Designing an antibody against a protostome cystatin domain

A valine in a loop, just beyond a strand ending in glutamine and another valine, is the landmark of this site. The target is a cystatin domain-containing protein from Protostomia, and the binder is an antibody Fv. All structures and binding outcomes here are computed, and none are measured.

Target sequence: MSAIGGTGAMKEATDEIQMICKSVKDAVESKLNKTFSEFQATSFKSQVVAGVNYFIKVHVGAGEHLHLRVYKPLPGQGELSLHSVQEGKTGADEIMFF

Starting design: VH: EVQLVESGGGLVQPGGSLRLSCAASGFTFSNYDMSWVRQAPGKGLEWVSLINADGSGTYYADSVKGRFTISRDNSKNTLYLQMNSLRAEDTAVYYCARDGMFDSDHDGAVWGQGTLVTVSS VL: DIQMTQSPSSLSASVGDRVTITCQASQDVDFFVNWYQQKPGKAPKLLIYDSDDLETGVPSRFSGSGSGTDFTFTISSLQPEDIATYYCQQLLYLPRTFGQGTKVEIK

Predicted structure:
Amino acid sequence: MSAIGGTGAMKEATDEIQMICKSVKDAVESKLNKTFSEFQATSFKSQVVAGVNYFIKVHVGAGEHLHLRVYKPLPGQGELSLHSVQEGKTGADEIMFF
Amino acid sequence: EVQLVESGGGLVQPGGSLRLSCAASGFTFSNYDMSWVRQAPGKGLEWVSLINADGSGTYYADSVKGRFTISRDNSKNTLYLQMNSLRAEDTAVYYCARDGMFDSDHDGAVWGQGTLVTVSS
Amino acid sequence: DIQMTQSPSSLSASVGDRVTITCQASQDVDFFVNWYQQKPGKAPKLLIYDSDDLETGVPSRFSGSGSGTDFTFTISSLQPEDIATYYCQQLLYLPRTFGQGTKVEIK
């Protein structure tokens, strides 16, 4: 059960997370060969590395969600990059490491 | 259960070398950046070095840069710290640590129990 | 390098007291701050991660708060087993810098 420790790290999307999503939207659409009229971050988890890996749940309409993995380098060390995308998620699907 | 077990510490003279190892288990080692952190006797905690999950990047505190080399073998779930040109101020307990946590990984140790390195003539 | 200024350096309190320790970062570190407990002769133990998230198995009397530059760690009711040195650490920048520690003692 996810309530057995370690599950309190999920956070509601912030303005910063929305901006991260905006910056990688084109890359997501290219990777999936799709266009999204709705692309709204709802929640996220993070993993500190040399930089930060963000795992973001994005609502794309009709209850369909994506989970994105986005790398943000250390300040001054480069630009955000999309690492990977998981399709076919619901709002209830837990963000897992991928 | 996540475990990190350091080994390889000991007594060494100034200018000598030691190689520390950290055996990892209970998690997917190759998914995590790993760090070494040290603590001199009676002092606070000092970050020493970090290596990326895939080994592609290494980072060092200024105090050890050029003398220490961090490495990893993901096939053996092992992290290493090669310490050369050791100085008295390198005397410390050295801890192996996962550098970042994902929420599903908060089920065990973040740090090992440490291995003591003593640099003394 | 990001400095983490921890306050106070030491404190002495009675069992049952509320204890508050602060940590100030020299630059914005978002929520990427951990709090550790270290008992004499032992490895540090993670208590709070990402500023306010409680690590597995840590008693609920421990809590954290803050974002940006100002962070607070609280023990709501000090217990005898809480005698330890407590450290904050920022994780957004390299080097990962620690506060200097706060030694907590029982009166």

Numbering is sequential along each chain. H: and L: mark the binder's heavy and light chains, and unprefixed residues belong to the target.

The landmark is V49, which initially meets H:D33 and, through its backbone, L:R96. Nearby, H:F102 lies against K45, F55, M96 and F97, while L:F32 covers S46, V48 and V52. Each round is compared with the current lead, which begins as the starting design.

Round 1. Is H:Y59V/L:D30N likely to make the binder stickier toward the target? Prediction: no, much less sticky. In the lead, H:Y59 in CDR-H2 rests on A50, and L:D30 in CDR-L1 sits near the like-charged E16. The variant cannot be placed reliably on the target. Removing a repulsion should be harmless, so suspicion falls on the lost tyrosine ring, although the pair does not separate the effects.

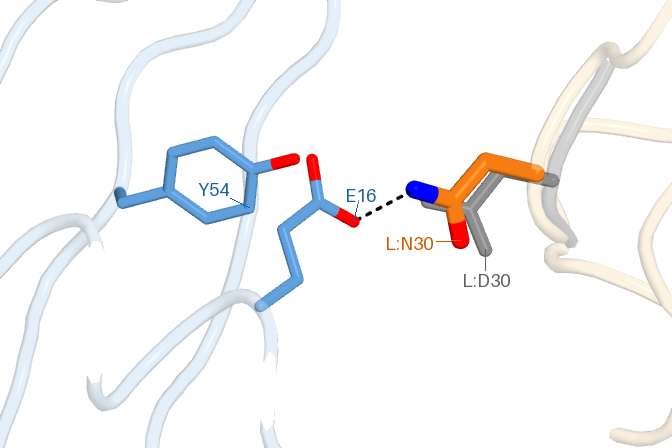
L:D30N near target E16 and Y54, with the old side chain gray, the new one orange and target residues blue. Throughout, dashed lines are the polar contacts of just the one model drawn; the description keeps to bonds found in a majority of the models.

Round 2. Is H:D103L/L:L91W a gain, a loss or neutral for binding? Prediction: a large loss. H:D103 in CDR-H3 touches A9 and forms a salt bridge with K45, while L:L91 in CDR-L3 leans on V48. No dependable model of the complex emerges. Leucine cannot pair with lysine, and tryptophan may crowd V48; either could be responsible.

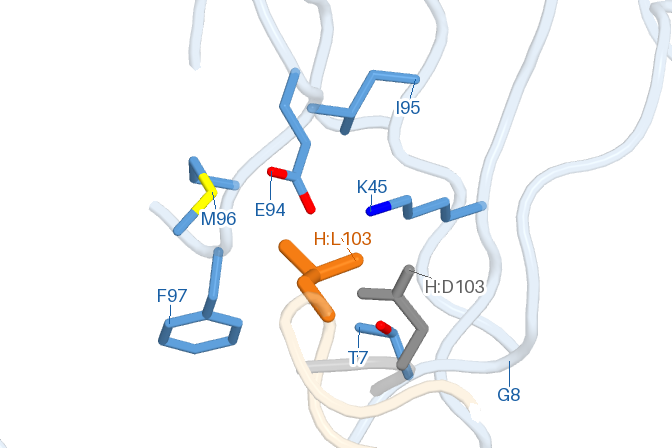
H:D103L among target residues including K45, E94 and M96.

Round 3. What is the expected binding outcome of L:D53H? Prediction: probably diminished binding. The CDR-L2 aspartate forms a salt bridge with K11, whereas the largely uncharged histidine finds no stable partner. The binder shifts, separating H:D103 from K45 and L:L94 from A50. This suggests that the charge pair helps position the whole Fv.

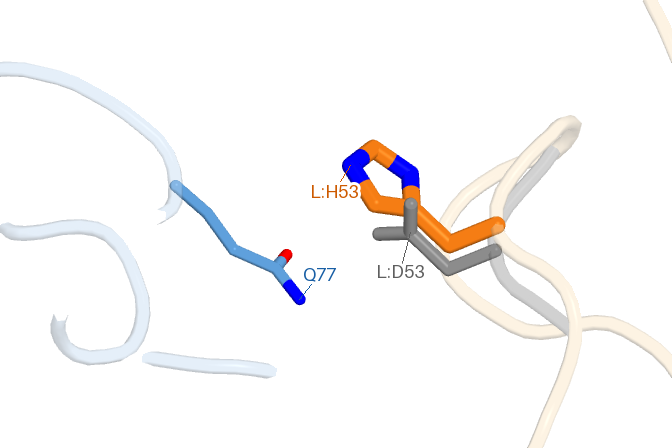
L:D53H with target Q77, the old binder overlaid on the new pose.

Round 4. Does H:Y59M/L:L92I damage binding to the target? Prediction: it does, severely. H:Y59 gives up its ring against A50, and L:L92 in CDR-L3, which only grazes V52 and L74, becomes branched nearer the backbone. The resulting binding geometry is uncertain. Both replacements are hydrophobic, so greasiness alone seems insufficient for at least one position.

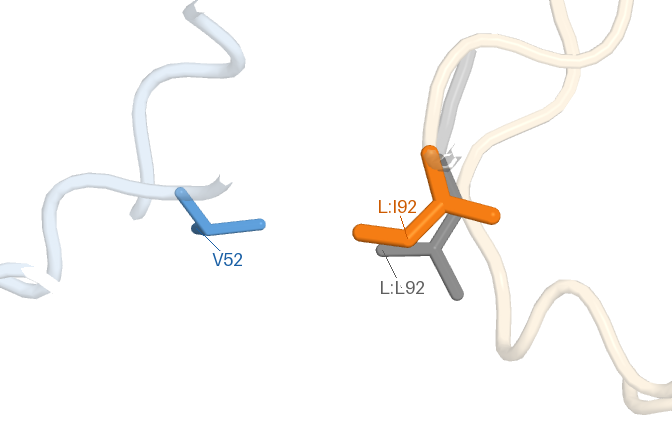
L:L92I beside target V52.

Round 5. Does the H:Y59E variant bind more tightly or more loosely than the current lead? Prediction: far more loosely. This replacement stands alone, and it leaves no trustworthy pose. A broad ring plausibly suits the methyl group of A50 better than a carboxylate that prefers water. Losing the tyrosine may explain rounds 1 and 4 too.

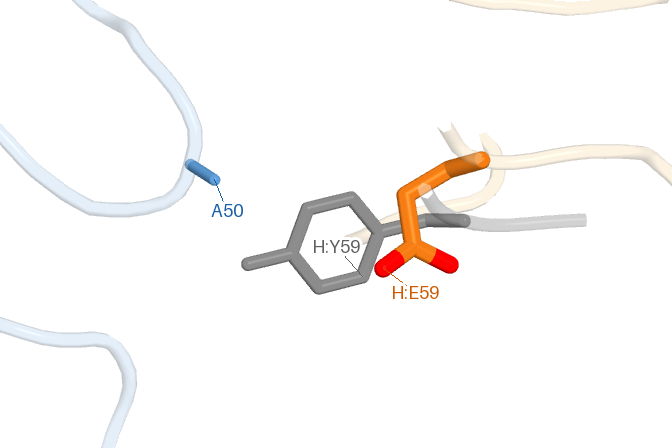
H:Y59E next to target A50.

Round 6. For binding, is L:F32L/L:L91V an upgrade or a downgrade? Prediction: a steep downgrade. L:F32 in CDR-L1 spans S46, V48 and V52, and L:L91 also meets V48. With both side chains smaller, the model settles on no convincing arrangement. They may leave this mostly nonpolar patch underfilled.

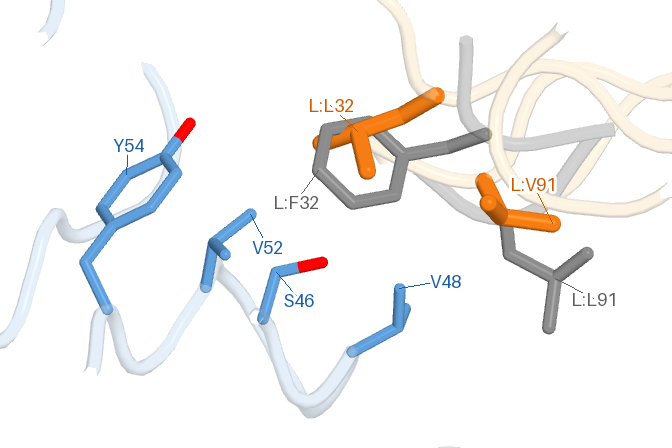
L:F32L/L:L91V facing target S46, V48, V52 and Y54.

Round 7. Is H:Y59A/H:M101Y/L:L91R likely to make the binder stickier? Prediction: no, less sticky. Alanine loses the hold on A50, arginine only skims V48, and the CDR-H3 tyrosine brushes S46 and Q47 as lightly as methionine did. In a shifted pose, H:D103 trades its K45 salt bridge for hydrogen bonds to S46, and L:L94 leaves A50. The new bonds apparently fail to repay these losses.

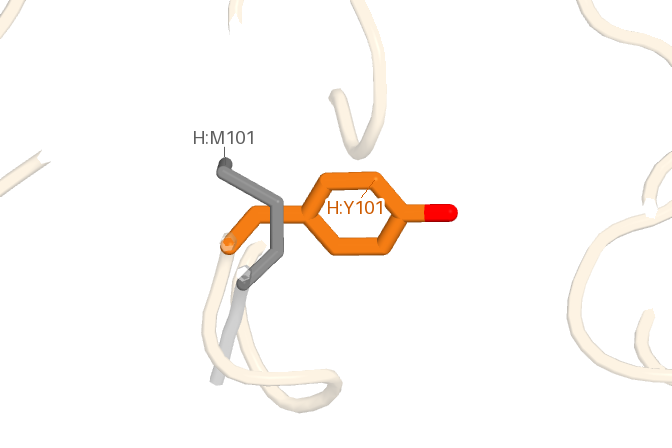
H:M101Y, with no target residue near enough to draw.

Round 8. Is L:F31W/L:D50G a gain, a loss or neutral? Prediction: a large loss. L:F31 in CDR-L1 lies against K11 and F44, while L:D50 in CDR-L2 is at the fringe of K11 and S46. The variant has no reliable docking position. The larger ring may not fit, or glycine may loosen the loop while removing charge near K11.

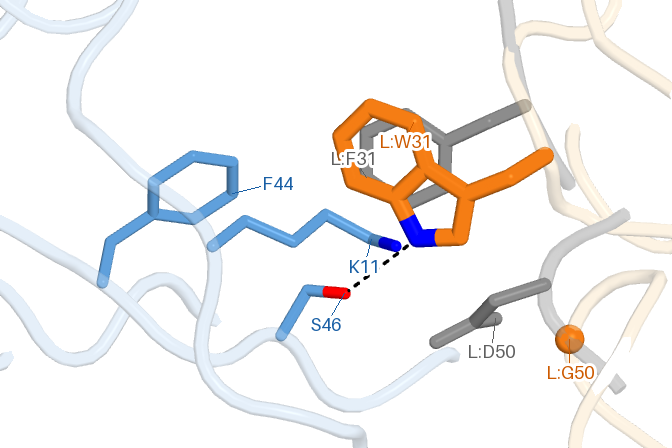
L:F31W/L:D50G around target K11, F44 and S46.

Round 9. What is the expected binding outcome of L:F32K? Prediction: greatly diminished binding. The ring over S46, V48 and V52 becomes a flexible, charged chain, and the placement of the binder becomes doubtful. Together with round 6, this suggests that the valines favor a broad aromatic cover.

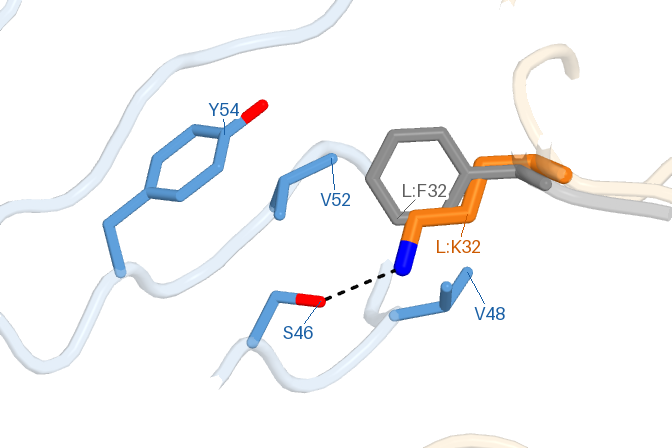
L:F32K opposite target S46, V48, V52 and Y54.

Round 10. Does H:F102S/H:D103L damage binding? Prediction: it does; binding suffers. These CDR-H3 replacements remove both the ring nestled among K45, F55, M96 and F97 and the salt bridge to K45. No credible pose results. The contacts do not explain why the decline is milder than in round 2, which also includes H:D103L.

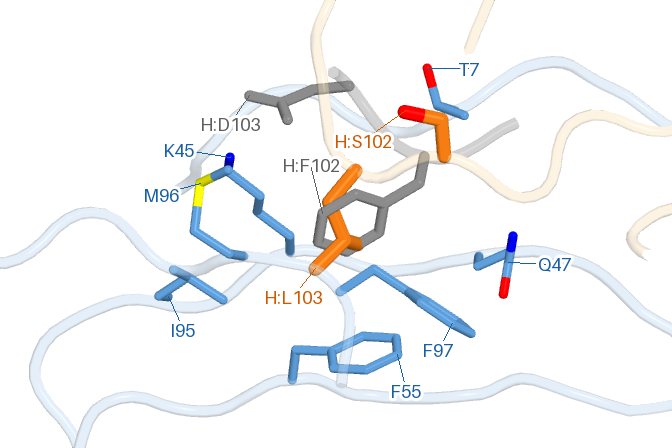
H:F102S/H:D103L near target residues including K45, F55, M96 and F97.

Round 11. Does the H:D33P variant bind more tightly or more loosely? Prediction: far more tightly. Proline in CDR-H1 sits against V49 just as aspartate did, and the H:N31 backbone gains a hydrogen bond to Q47. A nonpolar ring probably suits valine better than a partly buried charge, and it may also stiffen the loop. This variant becomes the current lead.

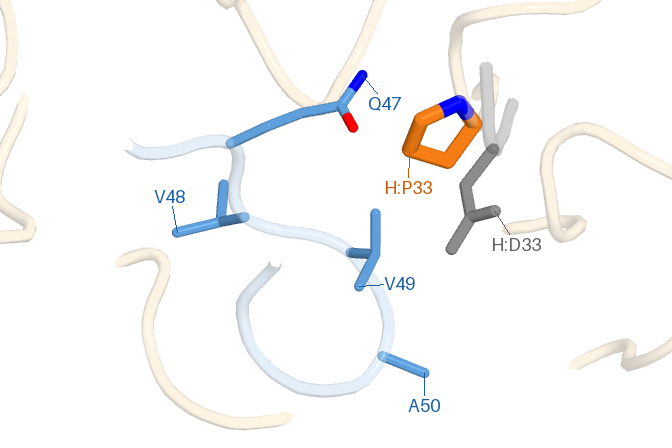
H:D33P alongside target Q47, V48, V49 and A50.

Round 12. Is H:H106D/L:L92Y an upgrade or a downgrade for binding? Prediction: an upgrade. Where leucine only grazed the target, L:Y92 presses on V52 and P75 and hydrogen bonds to K72. L:L94 also reaches L74, and H:F102 reaches Q47. CDR-H3 position H:106 has no lasting contact before or after, so the tyrosine is the likelier cause, though it is not tested alone. Both replacements carry forward.

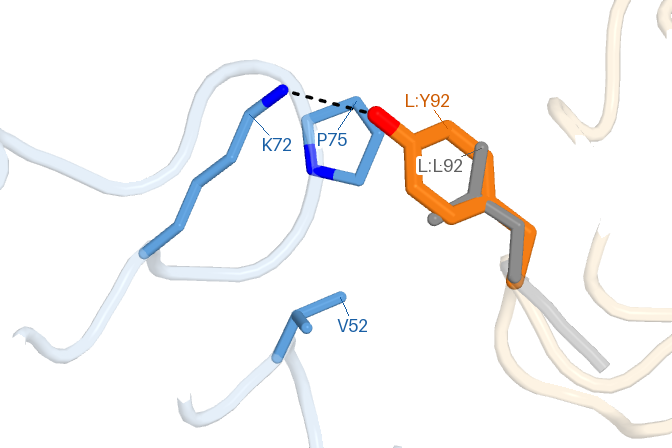
L:L92Y with target V52, K72 and P75.

Round 13. Is L:D30M/L:F32L/L:R96S likely to make the binder stickier? Prediction: no, much less sticky. Methionine removes the like charge near E16, but leucine shrinks the cover over V48 and V52. Serine is probably too short to keep the hydrogen bond from L:R96 in CDR-L3 to the V49 backbone. The complex cannot be modelled with confidence, and the blame cannot be divided.

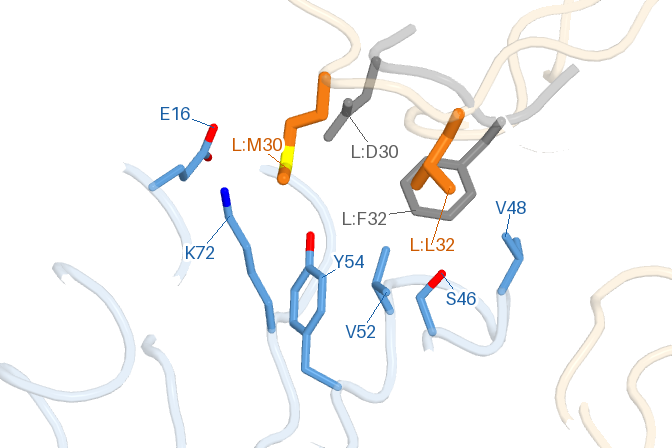
L:D30M/L:F32L near target residues including E16, V48 and V52.

Round 14. Is H:N31L/H:D105Y a gain, a loss or neutral? Prediction: a large loss. Leucine in CDR-H1 still touches F97, but the backbone hydrogen bond to Q47 disappears, as does the contact between H:F102 and Q47. In CDR-H3, H:Y105 rests on E94, where the aspartate merely brushed S2. Disturbing Q47 may cost more than this new contact returns.

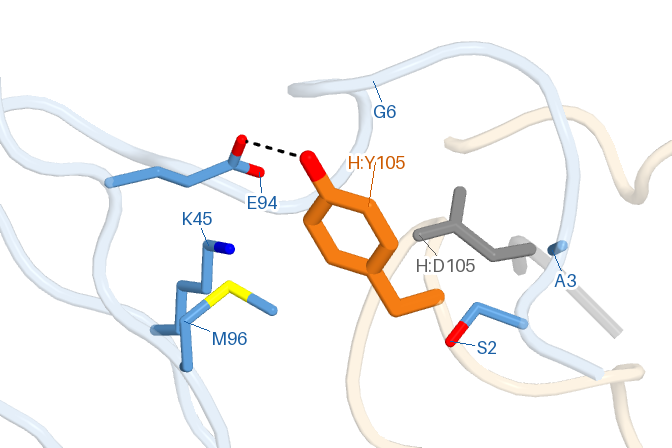
H:D105Y among target residues including S2, K45 and E94.

Round 15. What is the expected binding outcome of H:D99E/L:F31Y/L:D52S? Prediction: probably improved binding. L:Y31 keeps K11, lets go of F44 and hydrogen bonds to S46. Serine in CDR-L2 drops a salt bridge to K11, but L:D50 forms one instead. In CDR-H3, H:E99 stays marginal to V48, while H:G100 gains a backbone-to-backbone hydrogen bond with it. H:L50 now meets A50, and H:F102 leaves Q47. The added hydrogen bonds may explain the gain, but no replacement is isolated. All three are kept.

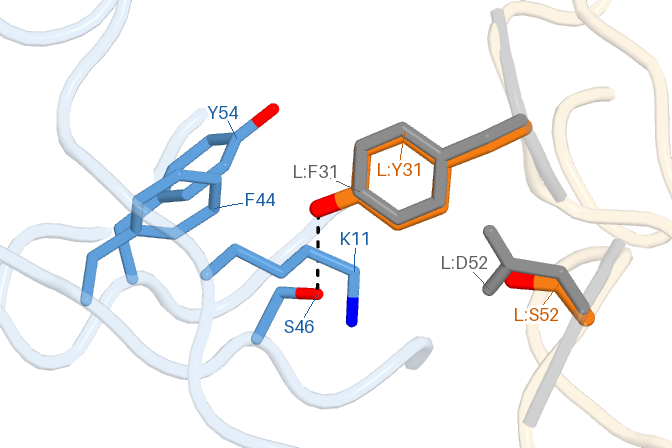
L:F31Y/L:D52S around target K11, F44, S46 and Y54.

The round 15 design is the overall best, carrying H:D33P/H:D99E/H:H106D/L:F31Y/L:D52S/L:L92Y. Its interface is modelled with confidence, and its predicted binding is far better than that of the starting design.

Final design: VH: EVQLVESGGGLVQPGGSLRLSCAASGFTFSNYPMSWVRQAPGKGLEWVSLINADGSGTYYADSVKGRFTISRDNSKNTLYLQMNSLRAEDTAVYYCAREGMFDSDDDGAVWGQGTLVTVSS VL: DIQMTQSPSSLSASVGDRVTITCQASQDVDYFVNWYQQKPGKAPKLLIYDSSDLETGVPSRFSGSGSGTDFTFTISSLQPEDIATYYCQQLYYLPRTFGQGTKVEIK

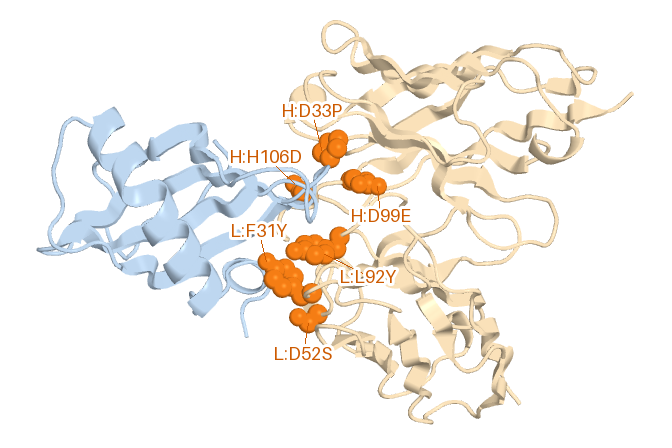
The final complex, with the target pale blue, the binder pale orange and side chains that differ from the start shown as orange spheres.

What does this target want from a binder? The predictions favor a close, mostly nonpolar fit around V48, V49, A50 and V52: proline at H:33, tyrosine at H:59 and phenylalanine at L:32. Evidence from combined replacements also favors leucine at L:91, phenylalanine at H:102 against F55, M96 and F97, and tyrosines at L:31 and L:92, where they hydrogen bond to S46 and K72.

Around this core, the predictions favor acidic partners for the lysines, with L:D53 and L:D50 at K11 and H:D103 at K45. They also favor keeping the hydrogen bonds from H:N31, H:G100 and L:R96 to the Q47–V49 stretch. They disfavor placing charge against the nonpolar loop, shrinking the aromatic side chains that cover it, and removing the charge at L:53.